A tryptophan flanked by alanine and methionine marks a helical surface on tRNA 2-thiouridine synthesizing protein A from Desulfonatronum. That surface is the target for a minibinder of 63 residues, whose interface is made of two helices and their connecting loop. All structures and binding effects here are computed predictions, and none is measured.

Target sequence, possibly one domain of the protein: MEILTMETRTMQETHPSEWEFDEEFDGGEETCGRVIINLYTYLLPMPPGTKVLLISKDPAAHIEFPAWCRMTKNTLLDKRHPYYLIEYKPELKKE

Starting binder: SNFNAAESLSRRKYLIIQIKILKELSQEIKENPDDDDVSKEEVEAVVASIEAEMQEVIKELAQ

Co-folded model of the target and the binder:
């Protein structure tokens, strides 16, 4: 009776295959606040409509990233922790 | 590592923006807990975690 079952829990390491995205951003285990500012900075040069696969293992991610999308112009298209599909929409309101 | 005035200034702006984001994020979660799968206790724990992170960023900014 080994720890082999822990290896087979690799499971959720893939996102749904029907998700289409242009960029991948690996937030790893960093806190969502850190991930958000880095993701924001990463997306600044990207065209509107860029879809990013955000990966975050922060246990709070399922609360924080939807909230971040609600408070910004970005659209959360779908989520399946640790994967979040976000559409970057910077610019109907560039101020 | 190397710090100079230009890099140091950029980093300070980065941290200030991070604090603003964390503050706004905390408020949004408190005001719109619209996911029925998330308990009030979990919301409160996440808010507390964001506030703790914000305090760590503030501490870094002060250095």
């Amino acid at each position: 009776m080994e720890i082999l079952t822990m290896e087979t829990r690799t499971m959720q390491e893939t996102h749904p295959s029907e998700w289409e995205f242009d960029e991948e951003f690996d937030g790893g285990e960093e806190t969502c606040g850190r991930v958000i500012i880095n993701l924001y900075t990463y997306l600044l040069p990207m065209p509107p409509g860029t879809k990013v696969l955000l990966i975050s293992k922060d246990p709070a991610a399922h609360i924080e990233f939807p909230a971040w999308c609600r408070m910004t112009k970005n659209t959360l298209l779908d989520k399946r922790h640790p994967y979040y599909l976000i559409e970057y929409k910077p610019e109907l309101k560039k101020e | 590592s190397n710090f100079n005035a230009a890099e140091s200034l950029s980093r300070r702006k980065y941290l200030i923006i991070q604090i603003k984001i964390l503050k706004e994020l905390s408020q949004e979660i408190k005001e719109n807990p619209d996911d029925d799968d998330v308990s009030k206790e979990e919301v409160e724990a996440v808010v507390a975690s964001i506030e703790a992170e914000m305090q760590e960023v503030i501490k870094e900014l002060a250095q």

Every swap is in the binder. Each variant is built from, and compared with, the best design so far, called the working design.

## Aspartate, glutamine and proline

What do p.Glu28Asp, p.Glu42Gln and p.Glu53Pro do together? The variant is predicted to bind far worse and has no reliable placement. The original glutamates form a salt bridge with target Arg70 and hydrogen bonds with target His62 and Thr31, respectively. Aspartate's shorter reach or proline's disruption of the second helix could be responsible.

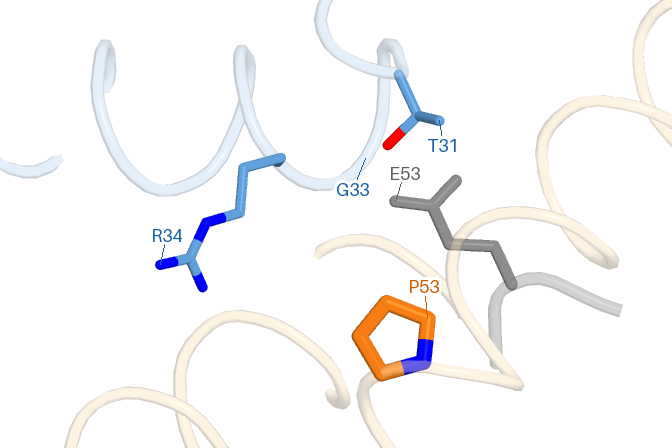
p.Glu53Pro near target Thr31, overlaid on the earlier pose, with the old side chain gray, the new one orange and target residues blue. Only one of the repeated predictions is pictured each time, with dashes for its possible hydrogen bonds; a bond that most other predictions lack is treated as absent in the text.

## Alanine in the first helix

How does p.Leu25Ala fare with p.Asn32His? It is less likely to bind, by the model. Binder Leu25 nestles among target Glu64, Ala67, Trp68 and Met71, whereas alanine only grazes Met71, probably leaving a gap. In the loop, histidine loses the backbone hydrogen bond to target Arg70.

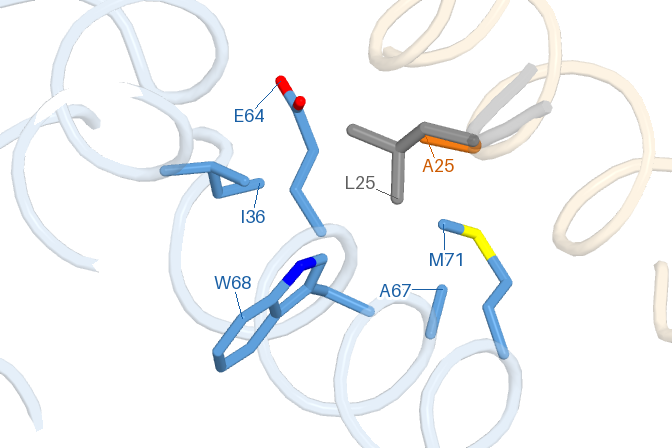
p.Leu25Ala beside target Ala67, Trp68 and Met71.

## Lysine and two histidines

What follows from p.Leu25Lys, p.Val38His and p.Glu53His? The set is computed to be highly unfavorable, and its position on the target is uncertain. Lysine brings charge to leucine's largely nonpolar seat, a plausible cost. The histidines also replace a valine resting on target Ile63 and a glutamate bonded to target Thr31.

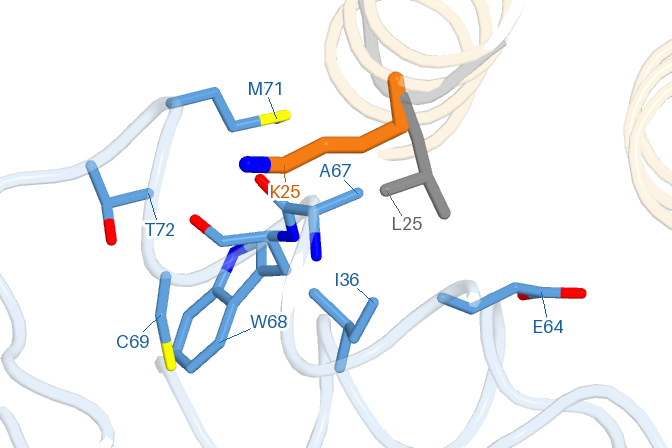
p.Leu25Lys near target Trp68 and Met71, overlaid on the earlier pose.

## Methionine and two arginines

Do p.Tyr14Met, p.Asp34Arg and p.Glu44Arg matter? Predicted binding is about the same, and the working design stays. Methionine only brushes target Ile37, where tyrosine lay, and the loop loses an aspartate's salt bridge to target Arg70. Binder position 44 makes no lasting contact either way. Binder Arg11 no longer sits near the like-charged target Arg34, which may offset the losses.

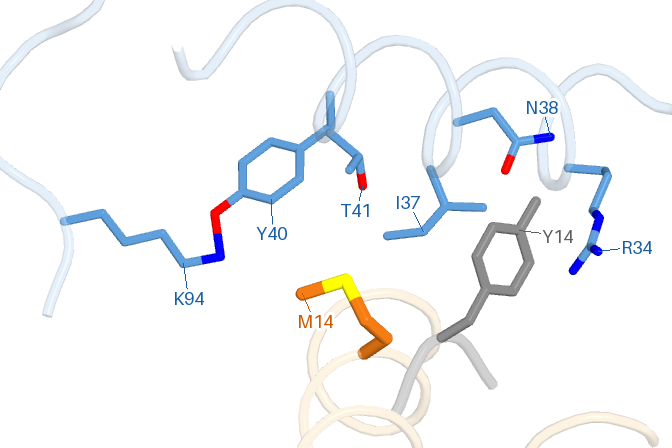
p.Tyr14Met beside target Ile37 and Thr41.

## Longer side chains

What about p.Asn32Glu, p.Val46Met and p.Ile50Arg? This variant is far inferior by the score, with no dependable pose. Binder Val46 and Ile50 originally lie against target Glu64, the valine also meeting Ala60 and Ile63. Longer replacements may crowd this face, though the loop swap could contribute.

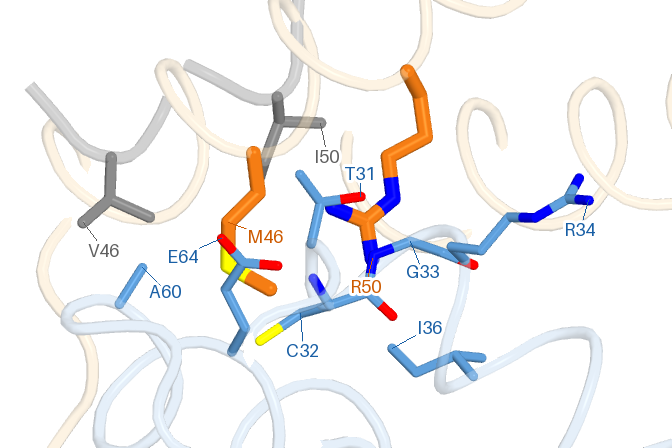
p.Val46Met and p.Ile50Arg near target Ala60 and Glu64, overlaid on the earlier pose.

## A ring on each helix

How do p.Leu22Phe and p.Val46His turn out? The model makes binding much less likely. Phenylalanine covers target Gly33 as leucine does. Histidine keeps valine's contacts with target Ala60 and Ile63 but loses Glu64, suggesting that a ring fits awkwardly here.

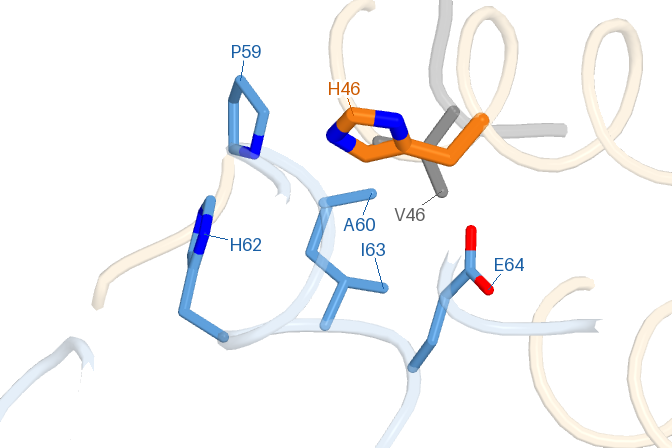
p.Val46His beside target Ala60, Ile63 and Glu64.

## Tryptophan and leucine

What is the effect of p.Ile29Trp with p.Glu42Leu? Predicted binding is far worse, and the model cannot settle on a placement. Tryptophan may be too large for isoleucine's space against target Ile63, Glu64 and Ala67. Leucine's side chain also cannot reproduce glutamate's hydrogen bond to target His62.

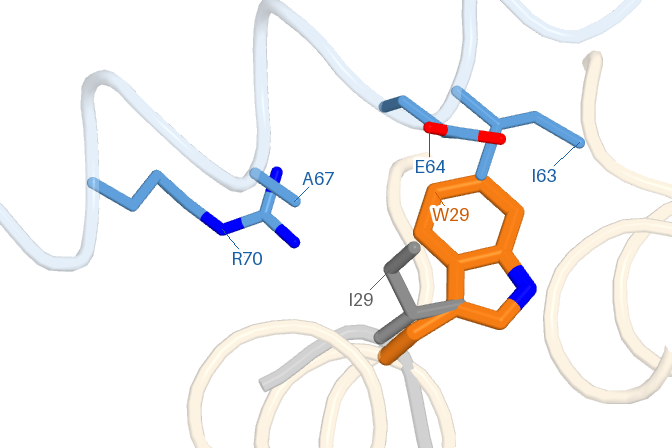
p.Ile29Trp near target Ile63 and Ala67, overlaid on the earlier pose.

## Phenylalanine and serine

And p.Leu22Phe paired with p.Ile50Ser? The pair is computed to be unfavorable. Phenylalanine again stays on target Gly33, while serine scarcely reaches target Glu64, which isoleucine leans on. Lost packing in the second helix is a reasonable explanation, but neither swap is tested alone.

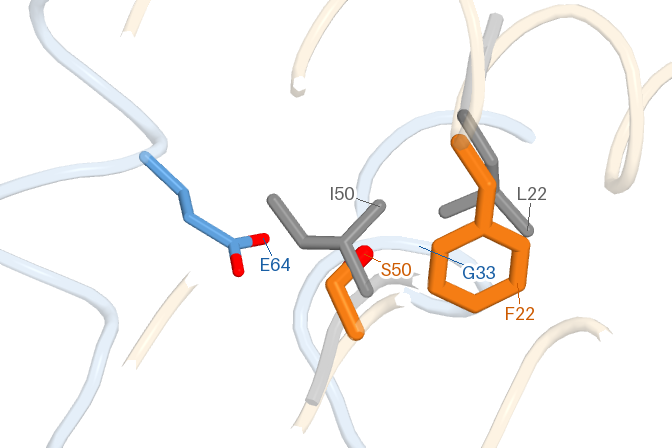
p.Leu22Phe and p.Ile50Ser with target Gly33 and Glu64.

## Opposite charges and a leucine

Where do p.Gln18Arg, p.Asn32Asp and p.Val46Leu lead? The variant is inferior by the score. Aspartate adds a salt bridge to target Arg70, and leucine retains valine's partners. However, the new arginine presses against target Arg34, where repulsion is likely, and binder Glu42 loses target His62 and Ile63. These costs may outweigh the added bridge.

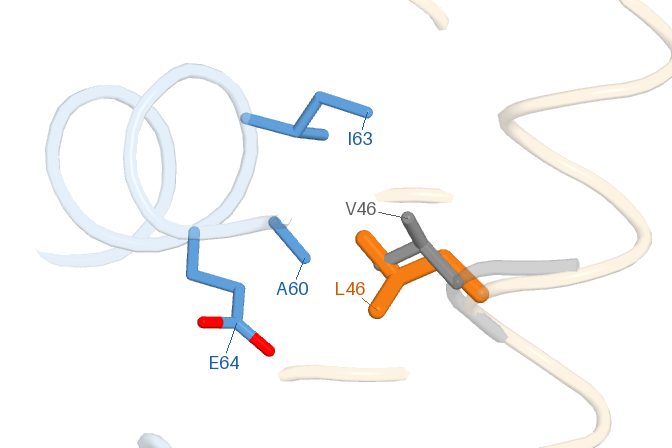
p.Val46Leu beside target Ala60, Ile63 and Glu64.

## Valine and tyrosine

What happens with p.Leu25Val and p.Ile50Tyr? The variant is much less likely to bind, by the model, and its pose is unresolved. Valine may fall short of target Trp68 and Met71, which leucine reaches, while tyrosine adds bulk where isoleucine meets target Glu64.

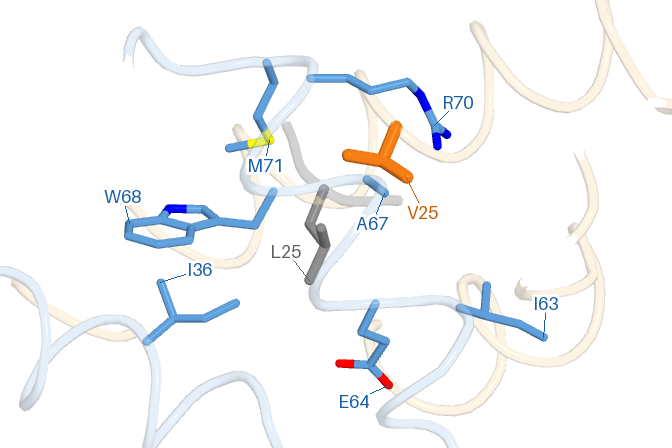
p.Leu25Val near target Trp68 and Met71, overlaid on the earlier pose.

## Alanine and tyrosine

How does p.Leu25Ala do alongside p.Glu42Tyr? It is predicted to bind far worse, and no trustworthy pose emerges. The swaps remove both the leucine against target Trp68 and the glutamate bonded to target His62, so each helix may lose a foothold.

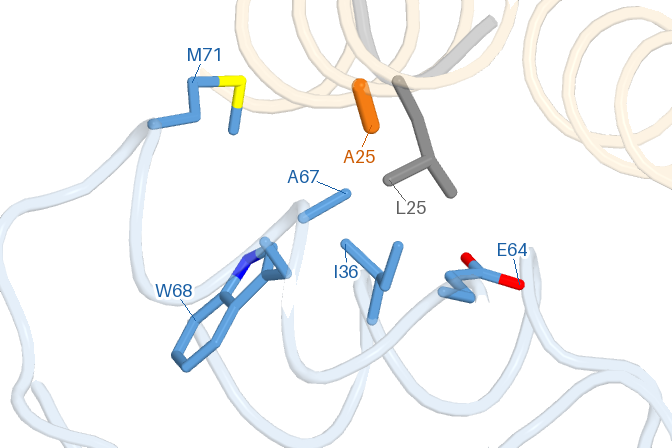
p.Leu25Ala with target Ala67, Trp68 and Met71.

## Valine and arginine

What comes of p.Ile29Val and p.Ser49Arg? The variant is predicted to bind better and becomes the working design. Valine keeps only target Ile63 among isoleucine's partners. Serine has no regular partner, but arginine reaches target Met6 and forms salt bridges with target Asp58 and Glu64. Pairing with these acids probably helps, though the swaps are not separated.

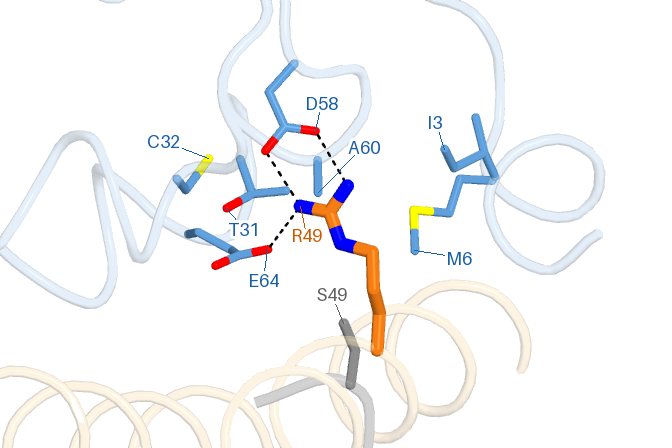
p.Ser49Arg beside target Met6, Asp58 and Glu64.

## Changes in both helices and the loop

How do p.Ser8Arg, p.Asp35Leu and p.Val46Ser compare? They are computed to be strongly unfavorable, leaving the binder's placement in doubt. Binder Ser8 has no stable contact to lose, but leucine cannot keep aspartate's salt bridge to target Lys79. Serine also reduces the nonpolar surface offered to target Ala60 and Ile63. The cause cannot be pinned on one swap.

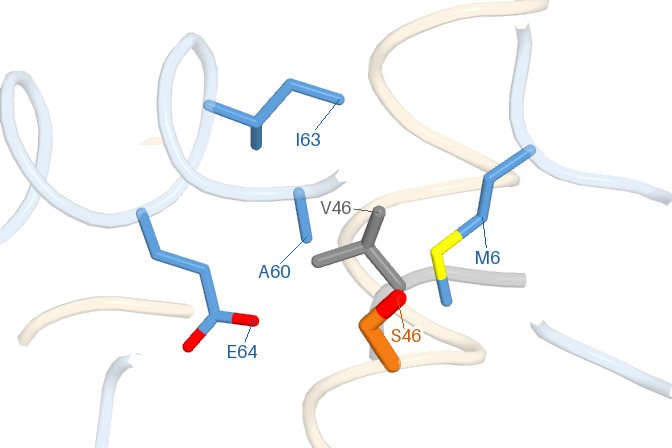
p.Val46Ser near target Ala60, Ile63 and Glu64, overlaid on the earlier pose.

## Glycine and serine

What if p.Val46Ser comes with p.Asn32Gly? This variant is superior by the score, and both swaps carry forward. Serine gives up target Met6 and Ala60 but keeps Ile63 and hydrogen-bonds to Glu64, so the previous result may reflect its companion swaps. Glycine loses asparagine's backbone bond to target Arg70, while binder Pro33 now rests on that arginine, perhaps helped by a more flexible loop.

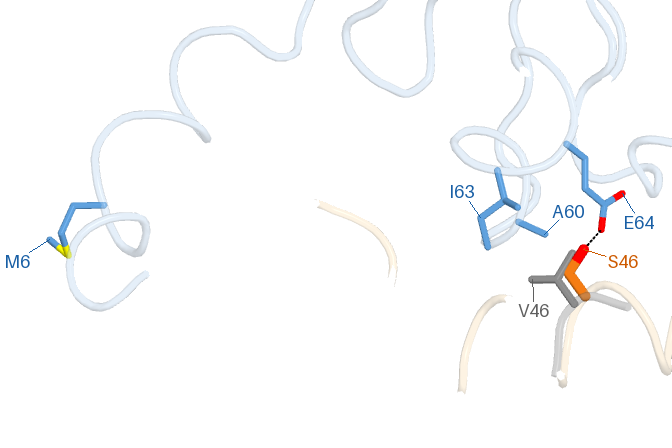
p.Val46Ser with target Ile63 and Glu64.

## Methionine, asparagine and histidine

What do p.Tyr14Met, p.Glu24Asn and p.Asp34His bring? By the model, binding is more likely, making this the working design. Methionine loses tyrosine's contacts with target Ile37 and Asn38, asparagine stays against target Met71, and histidine only skims target Ile63 and Arg70. These changes do not explain the gain. Indirect effects might: binder Leu22 now meets target Ile37, and binder Pro33 gains a backbone hydrogen bond to target Arg70.

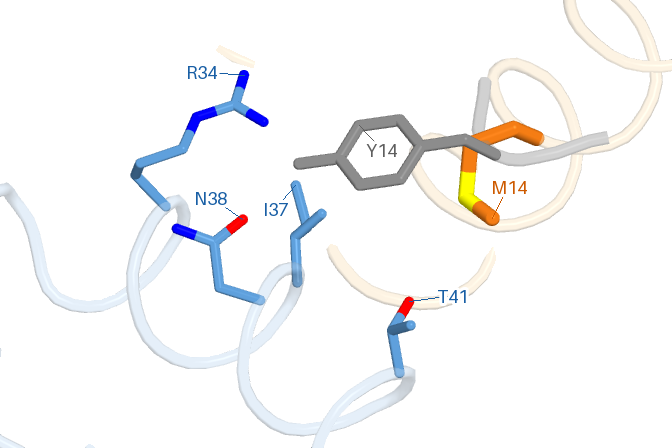
p.Tyr14Met beside target Ile37, Asn38 and Thr41.

## Alanine, asparagine and leucine

How does the design respond to p.Leu25Ala, p.Pro33Asn and p.Ala45Leu? Its predicted binding is much worse. Alanine loses leucine's contacts with target Ile36, Ala67 and Trp68. Asparagine keeps proline's backbone bond to target Arg70 without its packing, and binder Arg49 loses its bridge to target Glu64. The new leucine reaches target Thr5 and Met6, apparently without compensating.

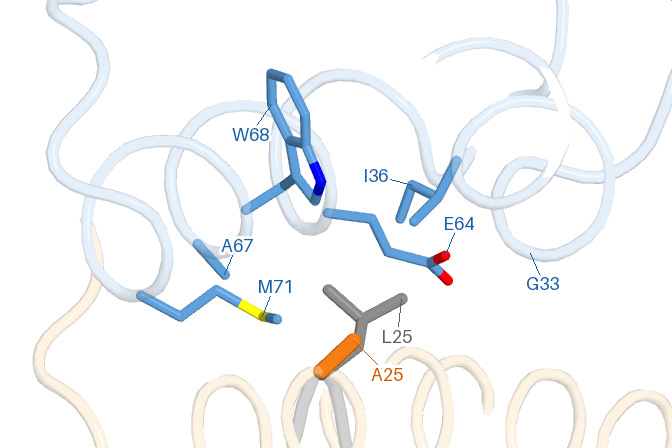
p.Leu25Ala beside target Ile36, Trp68 and Met71.

## Aspartate and alanine

What results from p.Ile17Asp and p.Val43Ala? They are computed to be unfavorable. Isoleucine lies against target Tyr40, but the short, charged aspartate finds no lasting partner. Binder position 43 hardly meets target Ile63 with either residue. Losing the aromatic contact may matter, as may the loss of binder Arg49's bridge to target Glu64.

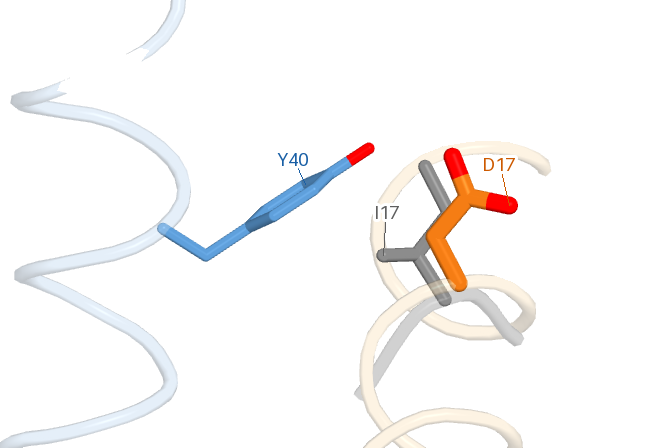
p.Ile17Asp beside target Tyr40.

## Arginine and leucine

How do p.Leu25Arg and p.Glu41Leu perform? By the score, the variant is far inferior. Arginine gains a salt bridge to target Glu64 but gives up Ala67 and Trp68, and the first helix loses contacts with target Ile37 and Tyr40. Binder position 41 has no steady partner before or after. The bridge seems a poor exchange for nonpolar packing.

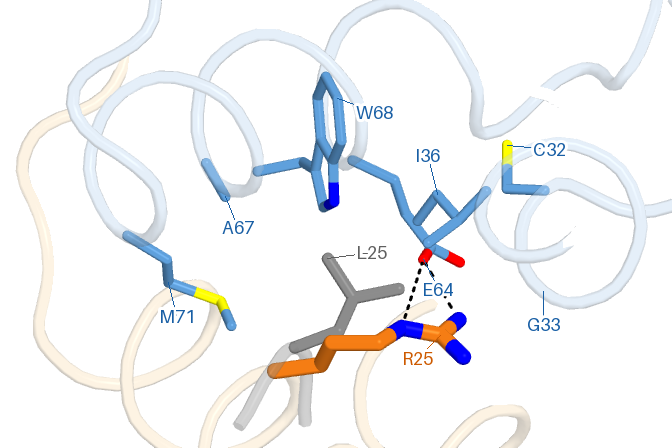
p.Leu25Arg with target Glu64, Trp68 and Met71.

## Alanine and proline

What does p.Leu25Ala do with p.Glu53Pro? The variant is predicted to bind far worse. Alanine retains only target Met71 among leucine's partners. Proline touches target Gly33 but loses glutamate's hydrogen bond to target Thr31, and may distort the second helix. Binder Arg49 also loses target Thr31 and Glu64.

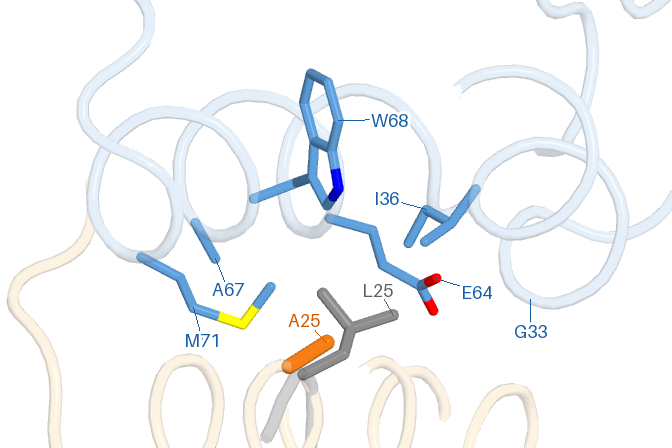
p.Leu25Ala beside target Ala67, Trp68 and Met71.

## The resulting design

The best design carries p.Tyr14Met, p.Glu24Asn, p.Ile29Val, p.Asn32Gly, p.Asp34His, p.Val46Ser and p.Ser49Arg. It is predicted to bind far better than the start, and its interface is modelled with confidence.

Final binder: SNFNAAESLSRRKMLIIQIKILKNLSQEVKEGPHDDDVSKEEVEASVARIEAEMQEVIKELAQ

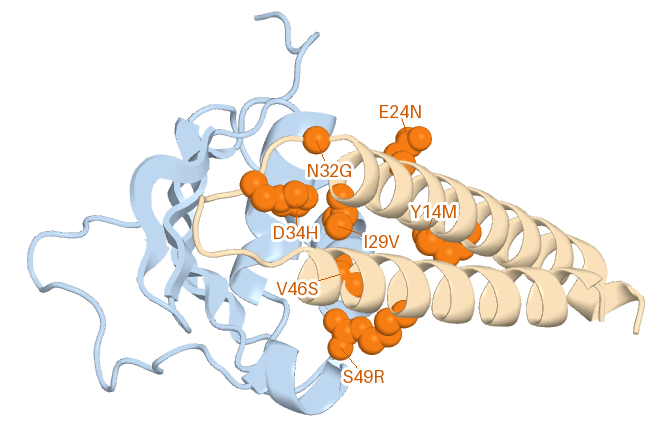
The final complex, with the target pale blue, the binder pale orange and side chains that differ from the start as orange spheres.

## What this target wants

The predictions favor leucine at binder position 25, against target Ile36, Ala67, Trp68 and Met71. Every variant replacing it fares worse, although each carries other swaps. Binder Ile17, Ile21 and Leu22 extend this nonpolar face over target Tyr40, Gly33 and Ile37, while binder Val29 and Val38 cover target Ile63.

Around that core, the predictions favor matched polar groups. Binder Arg49 pairs with target Asp58 and Glu64, and a small serine at binder position 46 also bonds to Glu64, with binder Ile50 alongside. Binder Glu28, Asp35 and Asp37 meet target Arg70, Lys79 and Arg9, respectively, and binder Pro33 adds a backbone bond to Arg70. Binder Glu42 and Glu53 hydrogen-bond to target His62 and Thr31.

With the caution that swaps come in groups, the predictions favor avoiding shorter or charged residues at binder position 25, larger ones at 29, 46 and 50, proline at 53, and added positive charge beside target Arg34.